Target, a Roadblock/LC7 domain-containing protein from Haloplanus: MEDAVDALVERYQGIAPDCLRVALWYEGDEHEVVFARDDVVETYSPEEFDAKVKQLVIEGLGDQPNQDQFRLYGEMNVVIRRFDNAIMVHFPREEFAGVAVTFDRDAAPSLDTLADVGIDALSAGETDQ

Starting minibinder, 63 residues: MTELEKALLRIYRIKNRYLEYVEDLYQQGKIKTKEEKQMYVNILKNAFGVYRQRIIREAEAQN

Predicted starting complex, target first:
């Protein structure tokens, strides 16, 4: 997971150098923030940032239930939440695992680009073929 | 302990850890209302119910 997320961060820095905010993975009851832009970290106390991360992980876990309802659409591989000032992108992985990334709205690539780059980076980083 | 039993125990422990996080966030005021707390509790119970069912199906498919 860590190598795949490192690759994802590197790719997003290439196409969106100043709008990547936070990138994290979660697996089971573990999570790790791999990238956090300095101004984002400074907006919150350490406790507030930790709370936001936990809430984001719980929201991510909630994206997968009942995918069987929509099985005919294929796999749900990305969930995007677009706000006035931010974009949240969640890549569900195995059960109770996933990757969450946030971006500024300003100068961000298209949502399709963010999704496709992330899916490709996570696939290449994990399987490495 | 069988591999199935280990996997189910792992999921149970992880679910309970996240339920504990929700309670802690509520006590800290980061989750503001009982309704919001219950929403997160329901998300976790449903998600981990789905994960449990998938693991059982996969173990049965290997028989």
């Amino acid at each position: 997971m860590e190598d795949a997320v490192d690759a994802l961060v590197e790719r997003y820095q290439g196409i969106a150098p100043d709008c990547l905010r936070v990138a994290l993975w979660y697996e089971g009851d573990e999570h790790e923030v791999v990238f956090a832009r300095d101004d984002v970290v400074e907006t919150y106390s350490p406790e507030e940032f930790d709370a936001k991360v936990k809430q984001l992980v719980i929201e991510g876990l909630g994206d997968q239930p009942n995918q069987d309802q929509f099985r005919l659409y294929g796999e749900m591989n990305v969930v995007i939440r677009r706000f006035d000032n931010a974009i949240m992108v969640h890549f569900p992985r195995e059960e109770f695992a996933g990757v969450a990334v946030t971006f500024d709205r300003d100068a961000a690539p298209s949502l399709d680009t963010l999704a496709d780059v992330g899916i490709d980076a996570l696939s290449a980083g994990e399987t490495d073929q | 302990m069988t591999e199935l039993e280990k996997a189910l125990l792992r999921i149970y422990r992880i679910k309970n850890r996240y339920l504990e996080y929700v309670e802690d966030l509520y006590q800290q005021g980061k989750i503001k209302t009982k309704e919001e707390k219950q929403m997160y509790v329901n998300i976790l119970k449903n998600a981990f119910g789905v994960y449990r069912q998938r693991i059982i199906r996969e173990a049965e498919a290997q028989n």

The site combined hydrophobic target residues (Val57, Ile58, Leu61, Phe96) with polar ones (Asp29, Lys54, Gln55, Glu59, Gln64, Glu95), and the binder met it with two helices. Every outcome below came from a prediction of the interface, and the structures too were computed, not measured. Each mutant was made from the best design so far, the incumbent, and compared with it.

Replacing tyrosine 51 with leucine and arginine 54 with methionine hurt predicted binding. On the second helix, Tyr51 had touched target Gln64, Glu95 and Phe96 and hydrogen-bonded to the Phe96 backbone. Leucine kept only the Phe96 packing, methionine lost arginine's faint contacts, and the binder shifted.

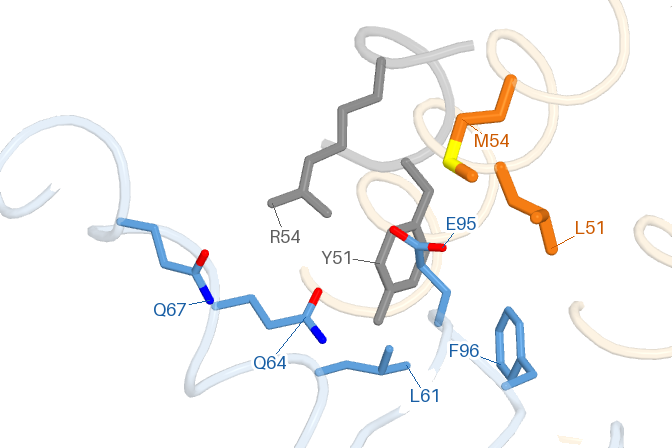
Tyrosine 51 to leucine and arginine 54 to methionine (old side chains gray, new orange), with target Gln64, Glu95 and Phe96 in blue. Only one of the repeated predictions is pictured each time, with dashes for its possible hydrogen bonds; some don't hold up in repeat predictions, and the text doesn't count them.

For arginine 17 to glutamate with tyrosine 21 to glutamine, the predicted result was parity with the incumbent. On the first helix, Glu17 faced like charge at target Asp29, arginine's former salt-bridge partner. In a shifted pose it paired with target Lys54, while Gln21 reached target Ala51 and Ile58, which may have compensated.

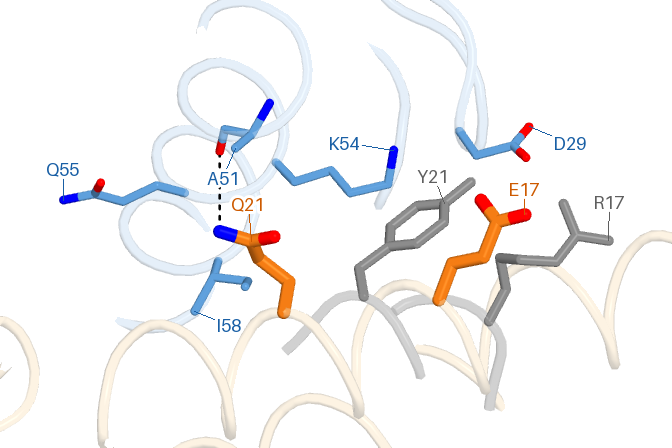
Arginine 17 to glutamate and tyrosine 21 to glutamine, with target Asp29, Lys54 and Ile58.

After tyrosine 40 to threonine and isoleucine 43 to glutamate, the binder was predicted to bind more loosely. Both original second-helix residues had covered target Ile58, and Tyr40 had hydrogen-bonded to target Glu59. Their replacements only grazed the surface, probably being too short or polar to cover it.

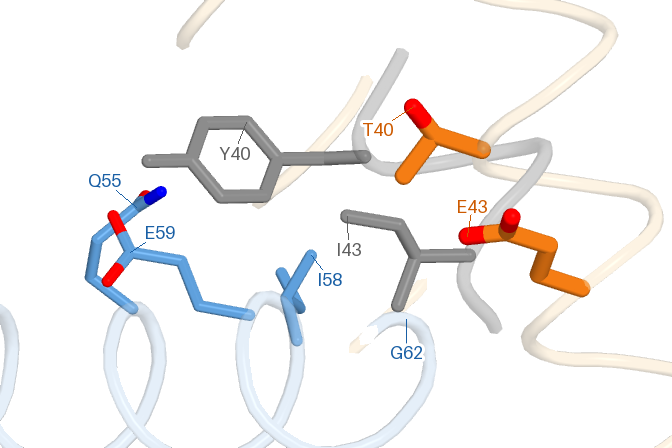
Tyrosine 40 to threonine and isoleucine 43 to glutamate, with target Ile58 and Glu59.

Changing tyrosine 21 to arginine and leucine 25 to phenylalanine badly hurt predicted binding. The originals had rested against target Lys54 and Ala51, respectively. The mutant could not be placed reliably, so charge repulsion and crowding were only possible explanations.

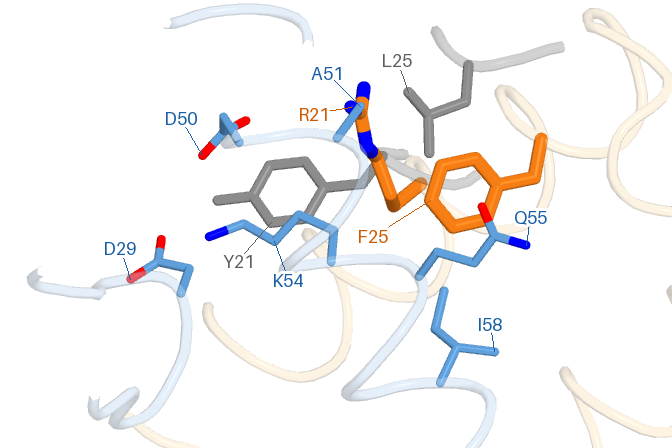
Tyrosine 21 to arginine and leucine 25 to phenylalanine, with target Ala51 and Lys54.

For arginine 10 to phenylalanine with tyrosine 18 to isoleucine, the prediction was a large loss. Arg10 had been peripheral, whereas Tyr18 had hydrogen-bonded to the backbone of target Gly28 and lain against target Val57, Ile58 and Leu61. No dependable pose emerged, but losing that ring seemed the likelier cause.

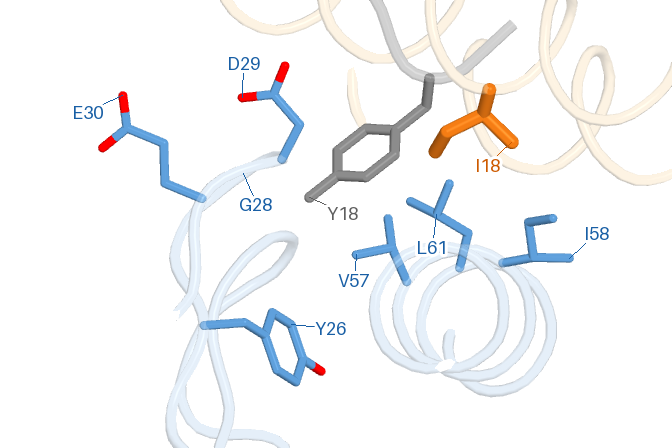
Tyrosine 18 to isoleucine, with target Gly28, Val57, Ile58 and Leu61.

After valine 22 to isoleucine and leucine 44 to phenylalanine, binding was expected to be far looser. Leu44 had sat against target Ile58, which Val22 brushed. Both replacements added bulk, perhaps more than the space allowed, though the resulting pose was uncertain.

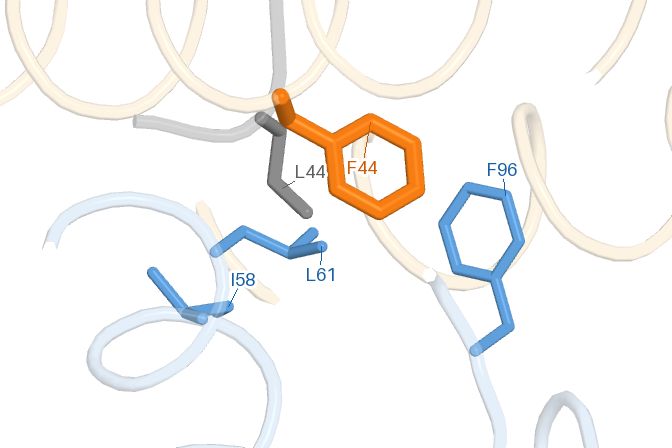
Leucine 44 to phenylalanine, with target Ile58, Leu61 and Phe96.

Changing tyrosine 40 to glutamate and isoleucine 43 to valine hurt computed binding. The model settled on no clear arrangement. Smaller side chains may have uncovered target Ile58, and Glu40 may have repelled target Glu59.

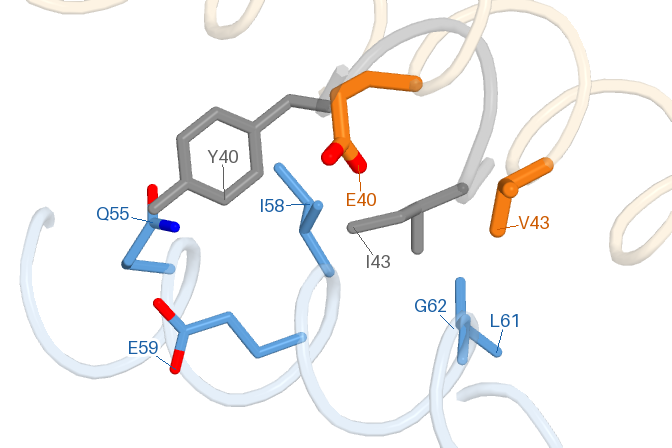
Tyrosine 40 to glutamate and isoleucine 43 to valine, with target Ile58 and Glu59.

Arginine 17 to glutamate with valine 50 to methionine gave a predicted loss. The salt bridge to target Asp29 disappeared, as did Val50's contact with target Pro65. The binder moved, and this time Glu17 formed no bridge to target Lys54, possibly leaving its like-charge penalty uncompensated.

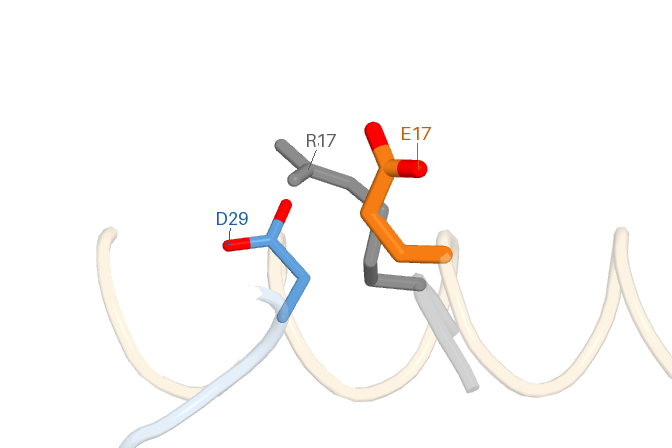
Arginine 17 to glutamate, with target Asp29.

After alanine 47 to leucine and phenylalanine 48 to aspartate, the binder was expected to hold more loosely. Leu47 kept alanine's contact with target Leu61 and added Gln64, Pro65 and Phe96. However, Asp48 made no lasting contact and binder Leu44 left target Ile58, which may have outweighed the added packing.

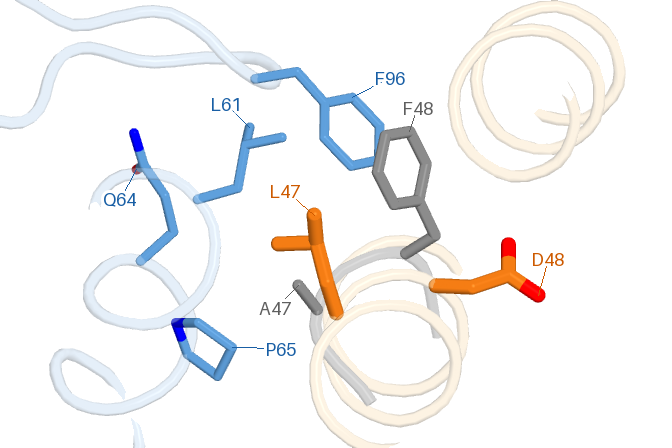
Alanine 47 to leucine and phenylalanine 48 to aspartate, with target Leu61 and Phe96.

Changing arginine 10 to tryptophan and arginine 17 to histidine neither helped nor hurt predicted binding. Trp10 stayed marginal, and in a shifted pose His17 touched target Asp29 and Lys54 without a salt bridge. That bridge therefore appeared dispensable.

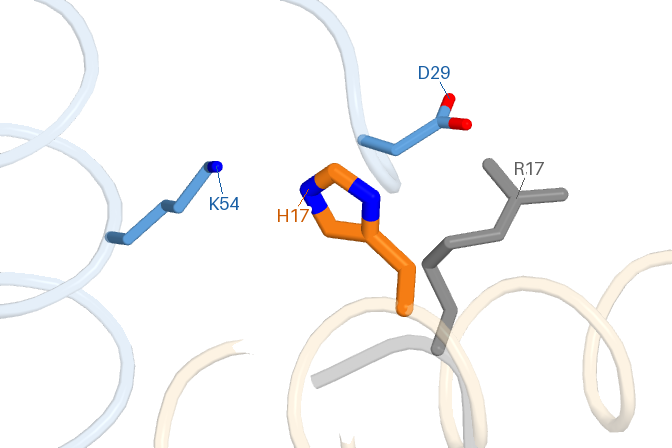
Arginine 17 to histidine, with target Asp29 and Lys54.

For arginine 54 to tyrosine alone, the computed result was a loss. Arg54 had only skimmed target Gln64, Gln67 and Glu95, and tyrosine found no stable partner as the binder moved. Such light contacts explained little, although positive charge near target Glu95 may have mattered.

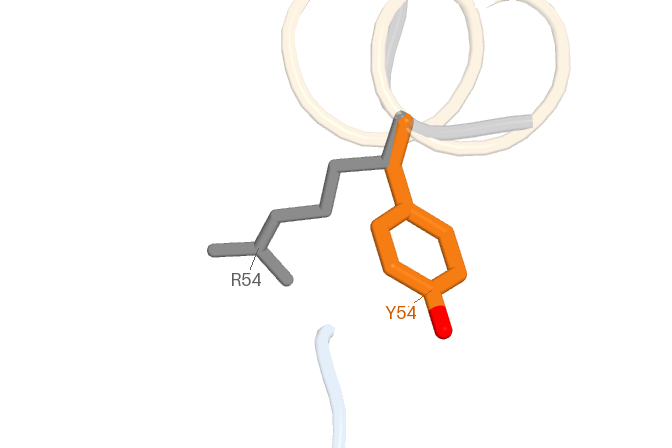
Arginine 54 to tyrosine, with the old binder laid onto the new pose and no target residue close enough to draw.

After tyrosine 18 to lysine, the binder was predicted to bind far more loosely. No trustworthy pose remained. This lone replacement isolated Tyr18's importance: a flexible, charged chain presumably could not substitute for a ring against target Val57, Ile58 and Leu61.

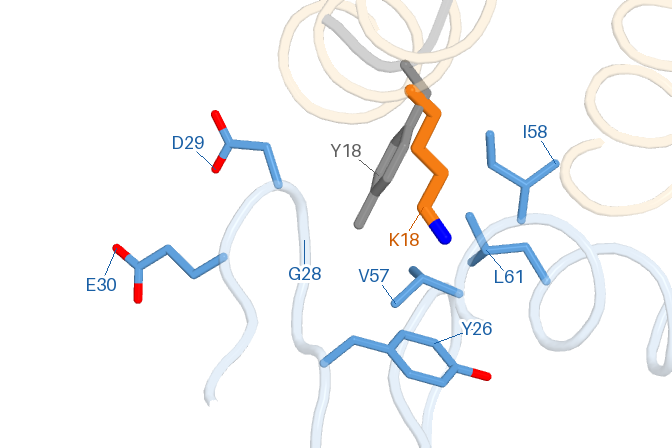
Tyrosine 18 to lysine, laid onto the earlier pose, with target Gly28, Val57, Ile58 and Leu61.

Changing tyrosine 51 to phenylalanine greatly helped predicted binding. The hydrogen bond to the backbone of target Phe96 went, but the ring kept its packing partners and added target Leu61. A ring without a hydroxyl apparently suited this partly hydrophobic patch better. The mutant became the incumbent.

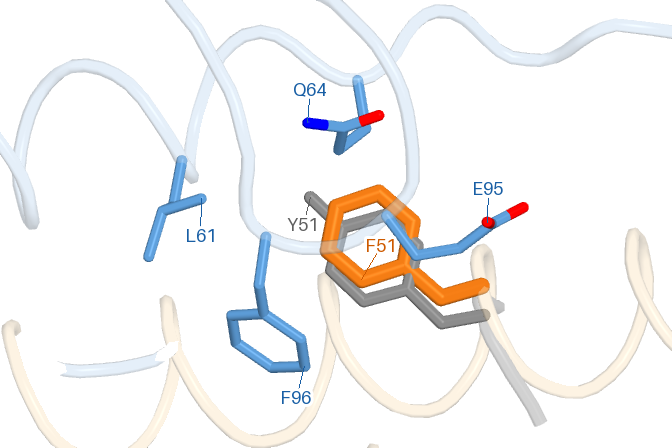
Tyrosine 51 to phenylalanine, with target Leu61, Gln64, Glu95 and Phe96.

Lysine 30 to histidine with phenylalanine 48 to tyrosine gave a predicted gain. In the binder's loop, His30 settled against target Glu48 and Ala51, which lysine had scarcely reached in the incumbent. Tyr48, like phenylalanine, only brushed target Phe96. The contacts pointed toward histidine, but neither replacement was tested alone, and both were carried forward.

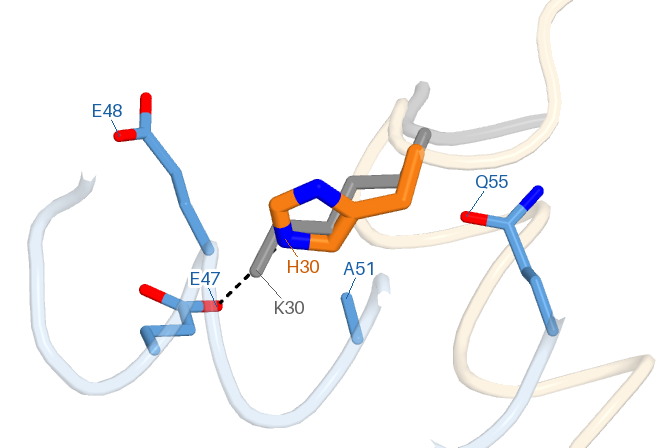
Lysine 30 to histidine, with target Glu48 and Ala51.

After tyrosine 21 to isoleucine and glutamate 58 to arginine, the binder was predicted to bind tighter. Ile21 gave up hydrogen bonds to target Asp29 but stayed against target Lys54. Arg58 turned a like-charge encounter with target Glu95 into a salt bridge, a plausible but unisolated source of the gain. Both replacements were kept.

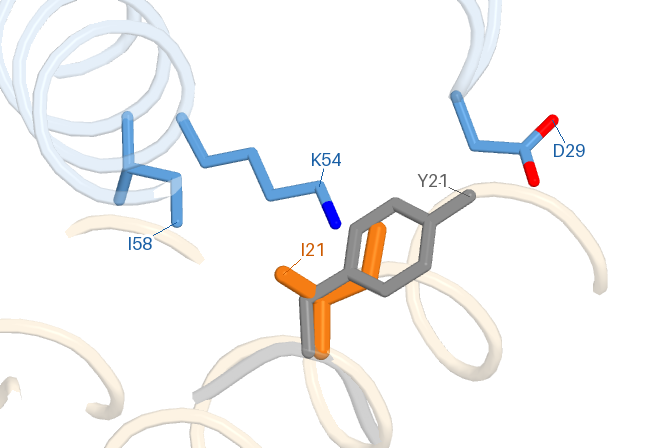
Tyrosine 21 to isoleucine, with target Asp29, Lys54 and Ile58.

Changing asparagine 16 to glutamate left predicted binding about the same. Neither side chain engaged the target steadily from this first-helix position, and the incumbent stood.

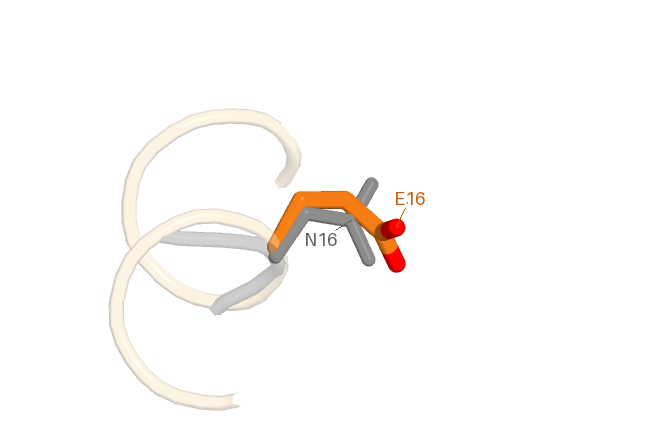
Asparagine 16 to glutamate, with no target residue close enough to draw.

For tyrosine 40 to phenylalanine with phenylalanine 51 to leucine, the modelled result was a loss. Lacking the hydroxyl, Phe40 made no hydrogen bonds to target Gln55 and Glu59, while the smaller Leu51 no longer reached target Leu61 or Gln64. Either could have been responsible.

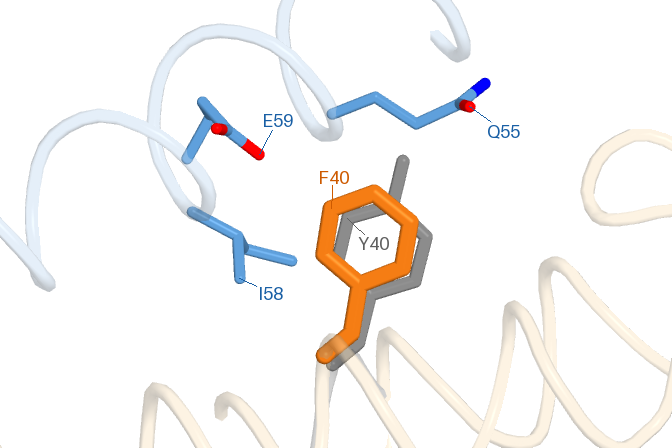
Tyrosine 40 to phenylalanine, with target Gln55, Ile58 and Glu59.

After alanine 47 to glutamate and arginine 58 to valine, binding was expected to be far weaker. The pose was unresolved, but glutamate would bring charge to where alanine had met target Leu61, and valine could not form a salt bridge with target Glu95.

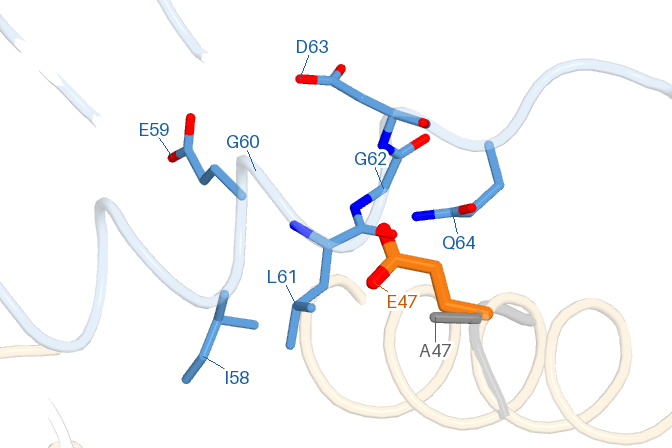
Alanine 47 to glutamate, laid onto the earlier pose, with target Leu61, Gly62 and Gln64.

The best design carried Ile21, His30, Tyr48, Phe51 and Arg58. Its interface was confidently modelled, and it was predicted to bind far better than the start.

Final sequence: MTELEKALLRIYRIKNRYLEIVEDLYQQGHIKTKEEKQMYVNILKNAYGVFRQRIIRRAEAQN

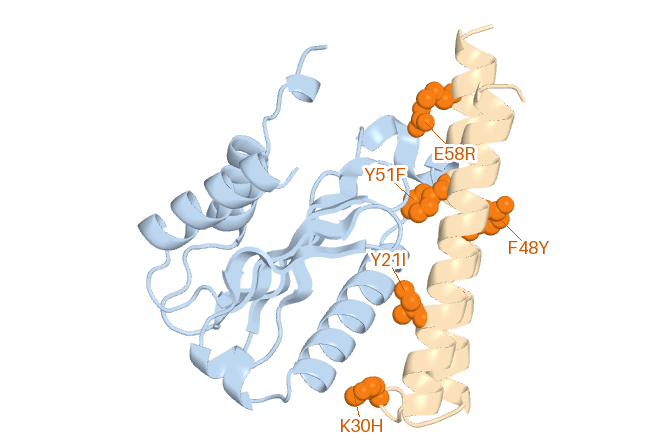
The final complex, with the target pale blue, the binder pale orange and side chains differing from the start as orange spheres.

The predictions favored two aromatic anchors on the binder: tyrosine at 18, spanning the target's Gly28 backbone and hydrophobic helix face, and phenylalanine at 51, against target Leu61 and Phe96. Arginine at 54, near target Glu95, was preferred to tyrosine.

With less certainty, since the replacements came in pairs, they favored binder Tyr40 for hydrogen bonds to target Gln55 and Glu59, aliphatic Ile43 and Leu44 over target Ile58, and a small Ala47 against target Leu61. At the edges, they leaned toward His30 beside target Glu48 and a positive Arg58 facing target Glu95. Binder positions 10, 16 and 17 tolerated some change. The changes to avoid were removing the ring at 18 and, on paired evidence, removing those at 40 or 51, adding bulk at 22, 25 or 44, or placing acidic side chains at 40, 43, 47 or 48.